Engineer: The target is a GyrI-like domain-containing protein from an unclassified Acutalibacter.

Target sequence: MLTENAVIERVHLDTPIYMTGLSLVSSGLPPAFESLGLLWDRFHNNGSIPYTVDPPVEIGVSINNKDYLVGCQTFIQGQGSGLTSFTIPVGDYIKGSFSAGSFGELVDERLQTIWEDISRWAGEHGIVLSDSFSVEVYPQNTVDLERPEMYCLCPIKGTDL

Starting binder sequence: SLPDARALLHAAQIFGGDPEILRSLIEKIEGHGIDFSNPENLTPEERRLYRAYERIKRKLARL

Analyst: Nothing here is measured: the structures are modelled, and each change in binding reflects how a structure prediction model rates that variant's interface.

Engineer: The starting design is the first reference. Step 1 makes two mutations in helix 1 of the binder: methionine in place of Leu9 and alanine in place of Ile14. What happens?

Analyst: The pair ranks far worse, so the reference stays as it is. In the reference, the binder's Leu9 rests against the target's Gln112. Its Ile14 sits against the target's Leu36, Ser62 and Tyr68, and its backbone hydrogen-bonds to Ser62. With both mutations, the model no longer places the binder with confidence, so there are no new contacts to read. Alanine is much smaller than isoleucine and probably fills less of that site, but the pair doesn't show which mutation does the damage.

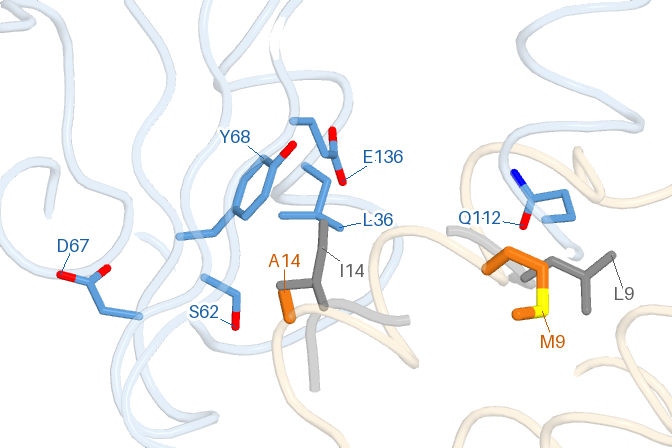
Methionine in place of Leu9 and alanine in place of Ile14, with the old side chains gray, the new ones orange, and the target's Leu36, Ser62, Tyr68 and Gln112 among the residues in blue. Dashes in these pictures mark polar contacts in a single prediction; some don't hold up in repeat predictions, and the text doesn't count them.

Engineer: Step 2 changes Ile14 alone, with tryptophan in place of Ile14. How does a much larger side chain fare?

Analyst: It is expected to hurt badly, and the reference is unchanged. The isoleucine's place against the target's Leu36, Ser62 and Tyr68 is lost along with any reliable placement of the binder. Tryptophan is greasy too, so size is the likelier problem: its double ring may be too big for this spot.

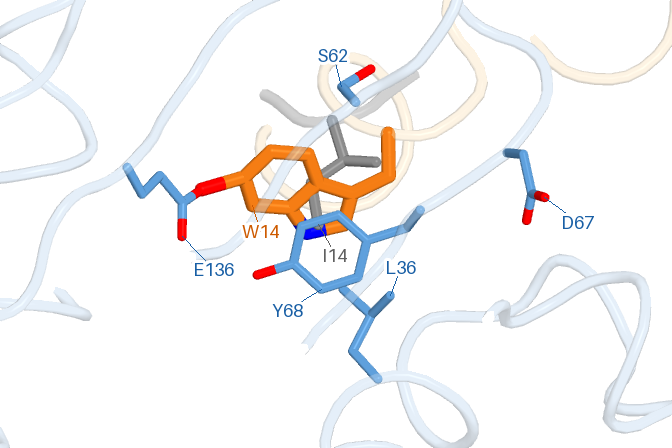
Tryptophan in place of Ile14, near the target's Leu36, Ser62, Asp67, Tyr68 and Glu136.

Engineer: Step 3 moves to the end of helix 1, with leucine in place of Phe15. Is one greasy side chain as good as another here?

Analyst: No, the modelled interaction gets much weaker, and the reference stands. The binder's Phe15 touches a broad patch of the target: Leu24, Pro31, Ala32, Leu36 and Lys66. The leucine variant has no pose firm enough to compare. Leucine is still hydrophobic but smaller and without an aromatic ring, so it probably covers this patch less well.

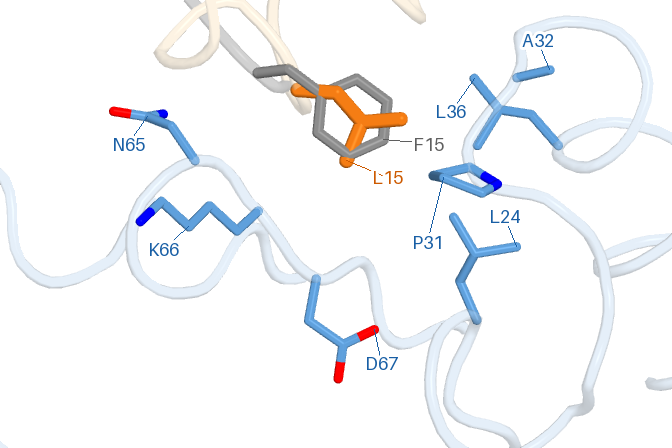
Leucine in place of Phe15, with the target's Leu24, Pro31, Ala32, Leu36 and Lys66 among the residues drawn.

Engineer: Step 4 is in the loop after helix 1: glutamate in place of Asp18. The charge is the same, so does anything change?

Analyst: Yes, the variant ranks worse, and the reference is kept. Asp18 forms a salt bridge with the target's Lys66. Glu18 still lies against that lysine, but the salt bridge is no longer seen. Since the charge is unchanged, the extra length of glutamate may be what suits this spot less well. Nearby, the target's Phe33 loses contact with the binder's Pro3 and gains it with Ala7.

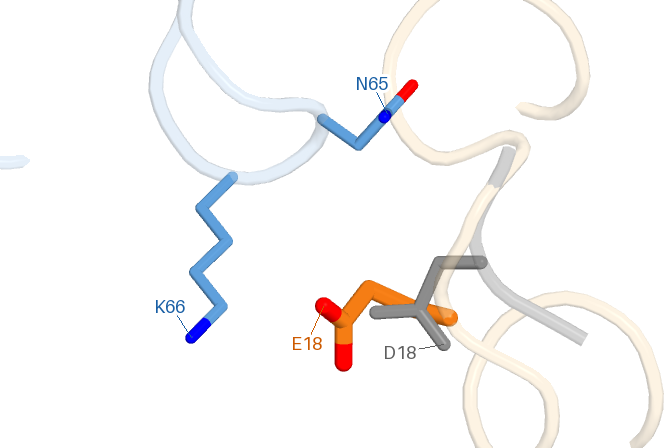
Glutamate in place of Asp18, beside the target's Asn65 and Lys66.

Engineer: Step 5 pairs two mutations in helix 1: leucine in place of Ala7 and asparagine in place of Leu9. What is the predicted effect?

Analyst: Strongly negative, so the reference doesn't move. Ala7 only grazes the target's Phe33 and Leu36, while Leu9 rests against Gln112. The model gives no dependable arrangement for the double variant. Asparagine swaps a greasy side chain for a polar one, and leucine adds bulk at position 7. Either could be responsible, and the pair can't separate them.

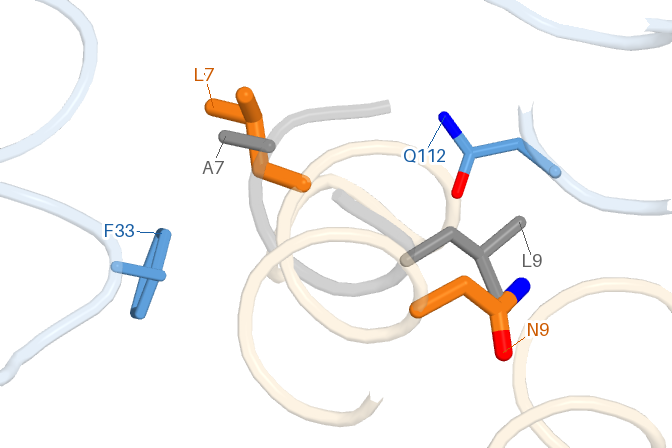
Leucine in place of Ala7 and asparagine in place of Leu9, near the target's Phe33 and Gln112.

Engineer: Step 6 puts tyrosine in place of Arg6, near the start of helix 1. Does that position need its charge?

Analyst: The tyrosine variant ranks worse, leaving the reference in place, but that alone doesn't settle the question of charge. Arg6 lies against the target's Val107 and Asp108 and forms a salt bridge with Asp108. Tyr6 keeps contact with Asp108 and adds both contact and a hydrogen bond with Glu109. The new hydrogen bond evidently doesn't make up for whatever is lost, and the contacts don't say clearly what that is.

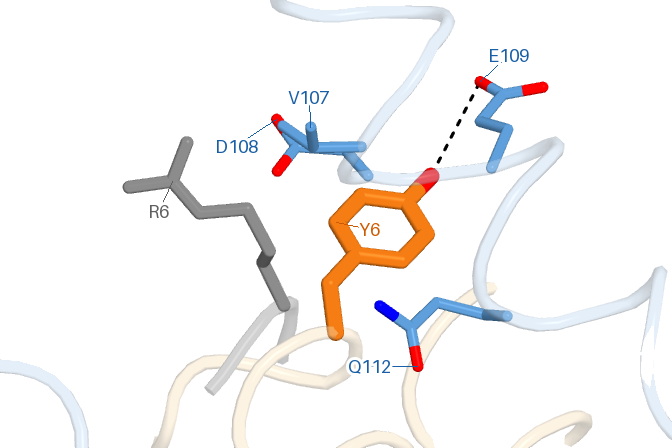
Tyrosine in place of Arg6, near the target's Val107, Asp108, Glu109 and Gln112.

Engineer: Step 7 makes two neighboring changes in helix 1: phenylalanine in place of Leu8 and tyrosine in place of Leu9. Do larger aromatic side chains help?

Analyst: Together they are expected to hurt a great deal, and the reference remains. Leu8 sits against the target's Phe33, and Leu9 against Gln112. Neither replacement has a trustworthy position in the model. Both new side chains are bulkier than leucine, so crowding is a reasonable guess, though the blame can't be assigned to one of them.

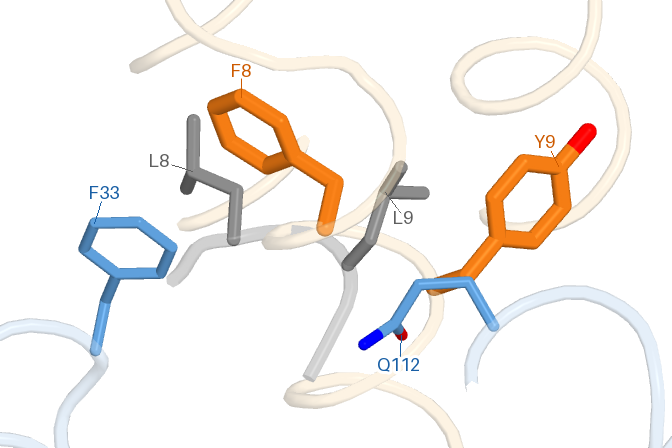
Phenylalanine in place of Leu8 and tyrosine in place of Leu9, near the target's Phe33 and Gln112.

Engineer: Step 8 combines two mutations seen singly before: leucine in place of Phe15 and glutamate in place of Asp18. How does the combination do?

Analyst: It ranks far worse, and the reference holds. This time the contacts can be read, and they don't explain the size of the drop. Leu15 touches the same five target residues as Phe15, and Glu18 keeps a salt bridge with Lys66. Elsewhere, the binder's His10 loses contact with the target's Leu36, and the binder's Asp4 comes close to Asp108, where like charges repel. The large loss matches that of the leucine mutation alone, which again suggests that a smaller side chain without a ring is a poor substitute at position 15.

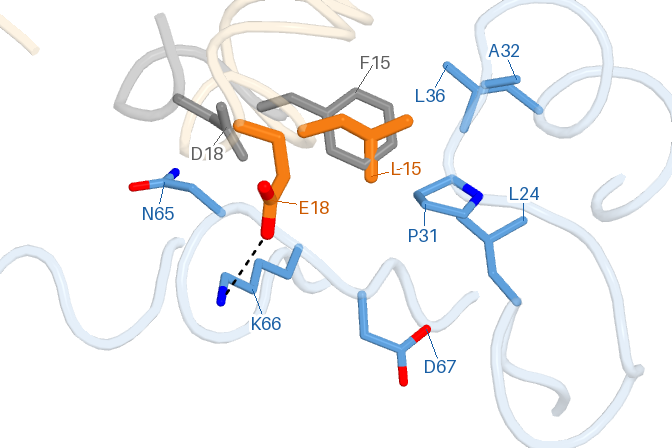
Leucine in place of Phe15 and glutamate in place of Asp18, with the target's Leu24, Pro31, Ala32, Leu36 and Lys66 among the residues drawn.

Engineer: Step 9 goes to helix 3, with phenylalanine in place of Arg55. What does trading charge for an aromatic ring do?

Analyst: Next to nothing: the variant ranks about level with the reference, which is retained. Arg55 has only slight contact with the target's Gln112, Thr113 and Glu116. Phe55 rests more fully against Glu116 but gives up a positive charge near that acidic residue. The two effects may roughly cancel.

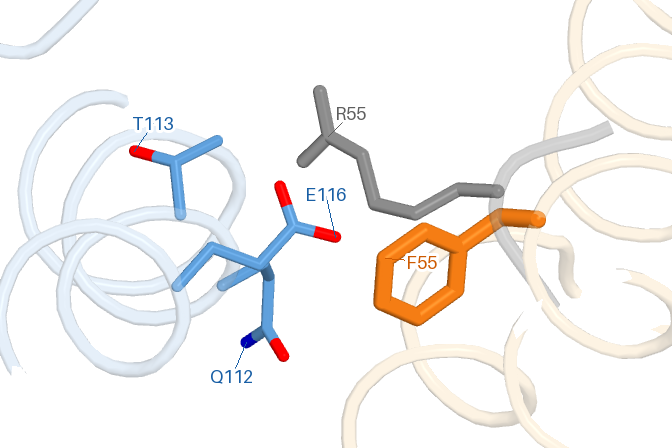
Phenylalanine in place of Arg55, near the target's Gln112, Thr113 and Glu116.

Engineer: Step 10 changes Leu9 on its own, with phenylalanine in place of Leu9. Does it tolerate the ring?

Analyst: The predicted effect is strongly negative, and the reference stays put. Leu9's contact with the target's Gln112 can't be followed, because the model doesn't settle on a position for the binder. With no other mutation present, this loss belongs to position 9. The larger aromatic side chain probably doesn't fit where leucine does.

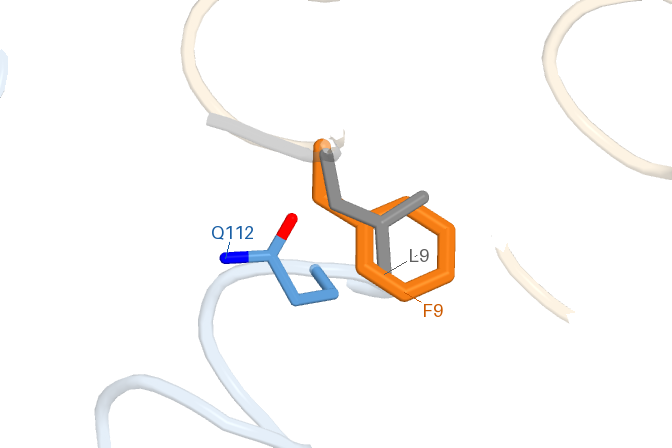
Phenylalanine in place of Leu9, beside the target's Gln112.

Engineer: Step 11 returns to position 14, with serine in place of Ile14. What does a small polar side chain do?

Analyst: The modelled interaction gets much weaker, so the reference is not replaced. The isoleucine's contacts with the target's Leu36, Ser62 and Tyr68 have no readable counterpart in the variant. Serine is both smaller and more polar than isoleucine, and probably offers too little greasy surface here.

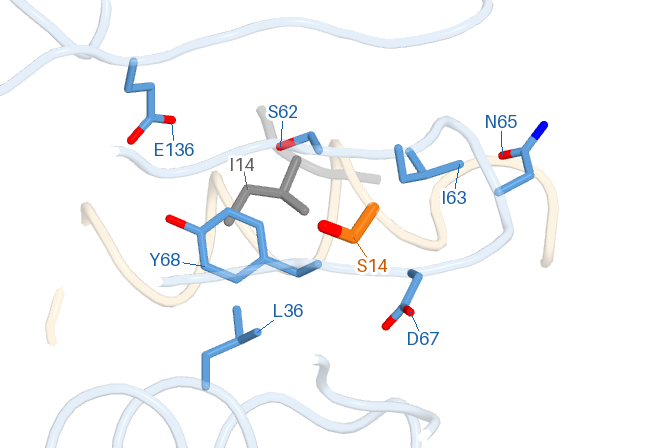
Serine in place of Ile14, with the target's Leu36, Ser62 and Tyr68 among the residues drawn.

Engineer: Step 12 is in helix 2: methionine in place of Ile21. Is that a close enough match?

Analyst: It ranks worse, and the reference is unchanged. Ile21 sits against the target's Pro31, while Met21 only brushes Pro31 and Ala32. The salt bridge between the binder's Asp18 and the target's Lys66 also disappears. Methionine is longer and slimmer than the branched isoleucine, which may explain the poorer contact.

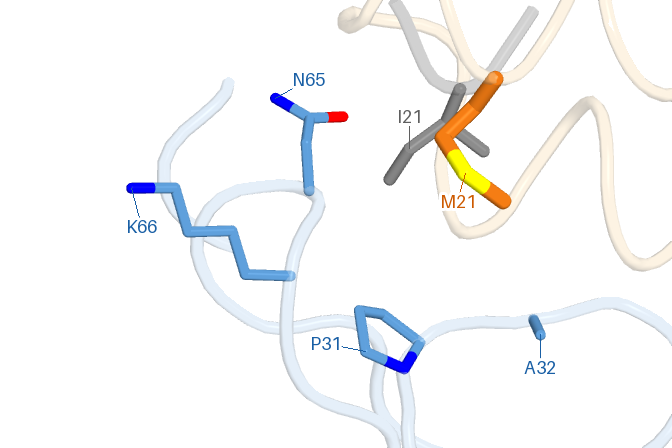
Methionine in place of Ile21, near the target's Pro31, Ala32, Asn65 and Lys66.

Engineer: Step 13 puts asparagine in place of Gln13 in helix 1. What does the shorter side chain do?

Analyst: It is expected to help, and this variant becomes the new reference. Gln13 hydrogen-bonds to the target's Trp115 and lies against it. Asn13 keeps the contact with Trp115 but hydrogen-bonds to Gln112 instead. The shorter polar side chain may simply suit Gln112 better. The binder's Ala7 also gains contact with the target's Phe33, and its Phe15 with Asn65.

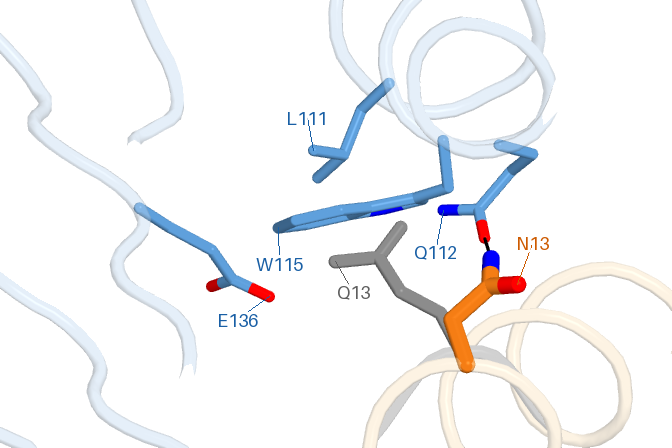
Asparagine in place of Gln13, near the target's Leu111, Gln112, Trp115 and Glu136.

Engineer: From that new reference, step 14 puts lysine in place of Gly16, in the loop after helix 1. What is the result?

Analyst: The variant ranks better and is the reference from here on. Gly16 only skims the target's Asn65, whereas Lys16 hydrogen-bonds to it through its backbone. That bond doesn't come from the lysine side chain, so the contacts don't show what the added charge contributes. Phe15 gives up its contact with the target's Leu36, which makes the gain harder still to explain.

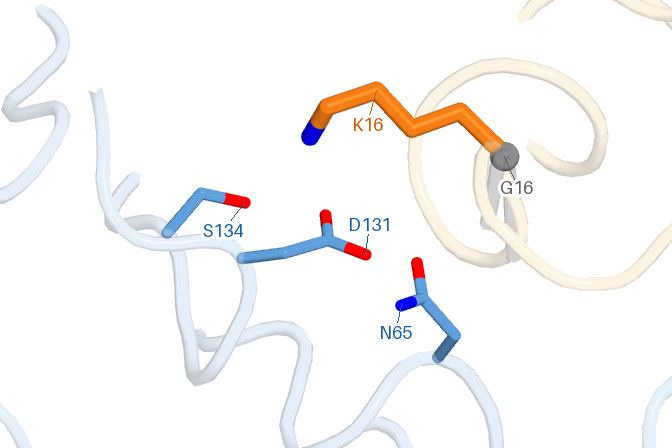
Lysine in place of Gly16, near the target's Asn65, Asp131 and Ser134.

Engineer: Step 15 makes two mutations on separate helices: histidine in place of Arg6 in helix 1 and glutamate in place of Lys28 in helix 2. How do they do together?

Analyst: The modelled interaction gets stronger, and the pair is carried into the reference. The contacts would suggest the opposite. His6 still rests against the target's Asp108 but lacks arginine's salt bridge. Glu28 keeps its contact with Phe33, yet it trades a salt bridge with the target's Glu34 for a like charge close by. The reason for the gain is unclear, and neither mutation can claim it alone.

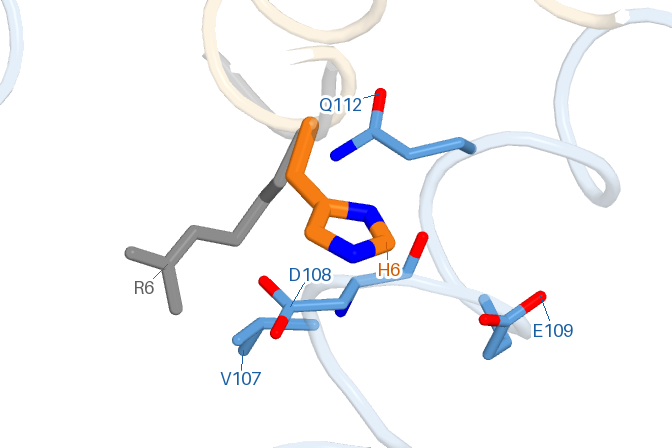
Histidine in place of Arg6, near the target's Val107, Asp108, Glu109 and Gln112.

Engineer: Step 16 builds on that reference with asparagine in place of Gly17, in the loop. Does a side chain help there?

Analyst: No, it ranks worse, and the reference is kept. Gly17's backbone hydrogen-bonds to the target's Asn65. Asn17 keeps that bond and adds a hydrogen bond to Asn64, but its neighbors lose more. Ile14 loses its backbone bond to Ser62, Phe15 its contact with Lys66, and Asp18 its salt bridge with Lys66. Glycine has no side chain, so the added bulk may be what disturbs them.

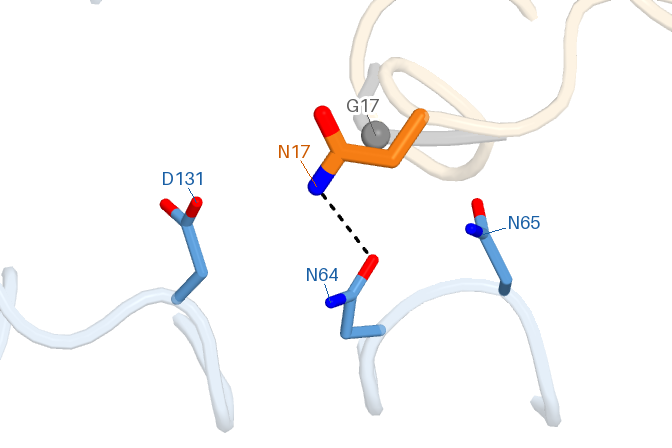
Asparagine in place of Gly17, near the target's Asn64, Asn65 and Asp131.

Engineer: Step 17 puts arginine in place of Asn13. Does a long, charged side chain do better?

Analyst: It is expected to hurt, so the reference stays. Asn13 hydrogen-bonds to both the side chain and the backbone of the target's Gln112. Arg13 reaches Leu111 and forms a salt bridge with Glu136, but the bonds to Gln112 are gone. The binder's Leu9 and His10 also lose their contacts with Gln112. A long charged side chain is probably a poor stand-in for a short polar one here.

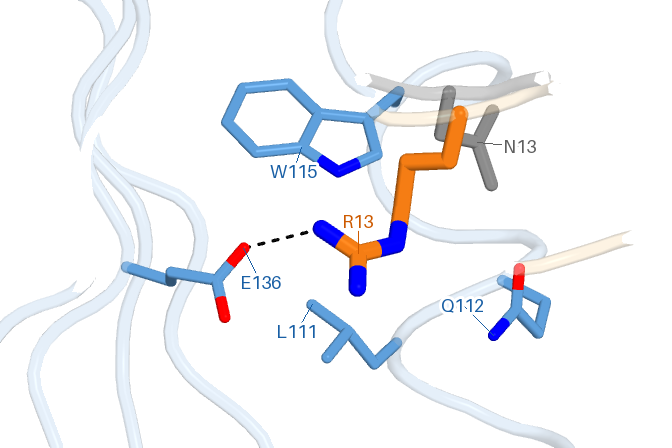
Arginine in place of Asn13, near the target's Leu111, Gln112, Trp115 and Glu136.

Engineer: Which design is the best overall?

Analyst: It is the reference set at step 15, which carries His6, Asn13, Lys16 and Glu28. It is predicted to bind far better than the starting design.

Final binder sequence: SLPDAHALLHAANIFKGDPEILRSLIEEIEGHGIDFSNPENLTPEERRLYRAYERIKRKLARL

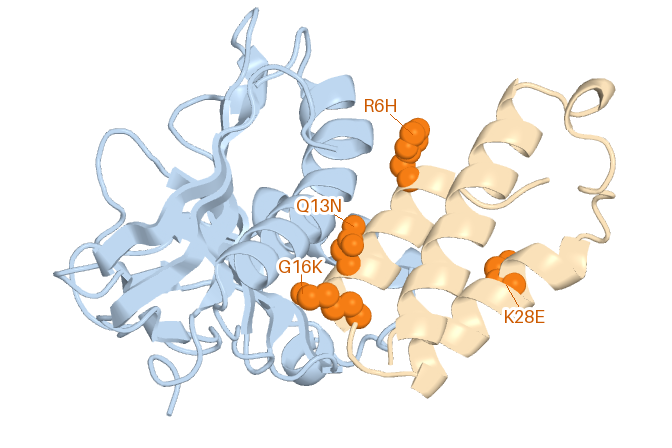
The whole final complex, with the target pale blue, the binder pale orange, and the side chains that differ from the start shown as orange spheres.

Engineer: So what does this target want from a binder?

Analyst: The predictions favor a greasy core on helix 1. Position 14 wants isoleucine, which lies against the target's Leu36, Ser62 and Tyr68: tryptophan and serine each cost a lot alone, and alanine does so alongside another mutation. Position 15 wants the broad ring of phenylalanine, since leucine fails both alone and in a pair. Position 9 favors leucine against Gln112. Phenylalanine is clearly poor there, while methionine, asparagine and tyrosine were tried only in losing pairs.

Around that core, the needs are more specific. Position 13 favors a short polar side chain that can bond to Gln112, with asparagine ahead of both glutamine and arginine. Position 18 favors aspartate over glutamate near Lys66, position 17 favors glycine, and position 21 favors isoleucine over methionine against Pro31.

Some lessons stay open. Lysine at position 16 is predicted to help, for reasons the contacts don't show. Histidine at position 6 and glutamate at position 28 are supported only as a pair, although tyrosine at position 6 looks unfavorable. Position 55 accepts arginine or phenylalanine about equally.

What to avoid, then, is resizing the side chains at positions 9, 14 and 15, adding a side chain at position 17, or counting on a new hydrogen bond or salt bridge to pay for contacts lost nearby.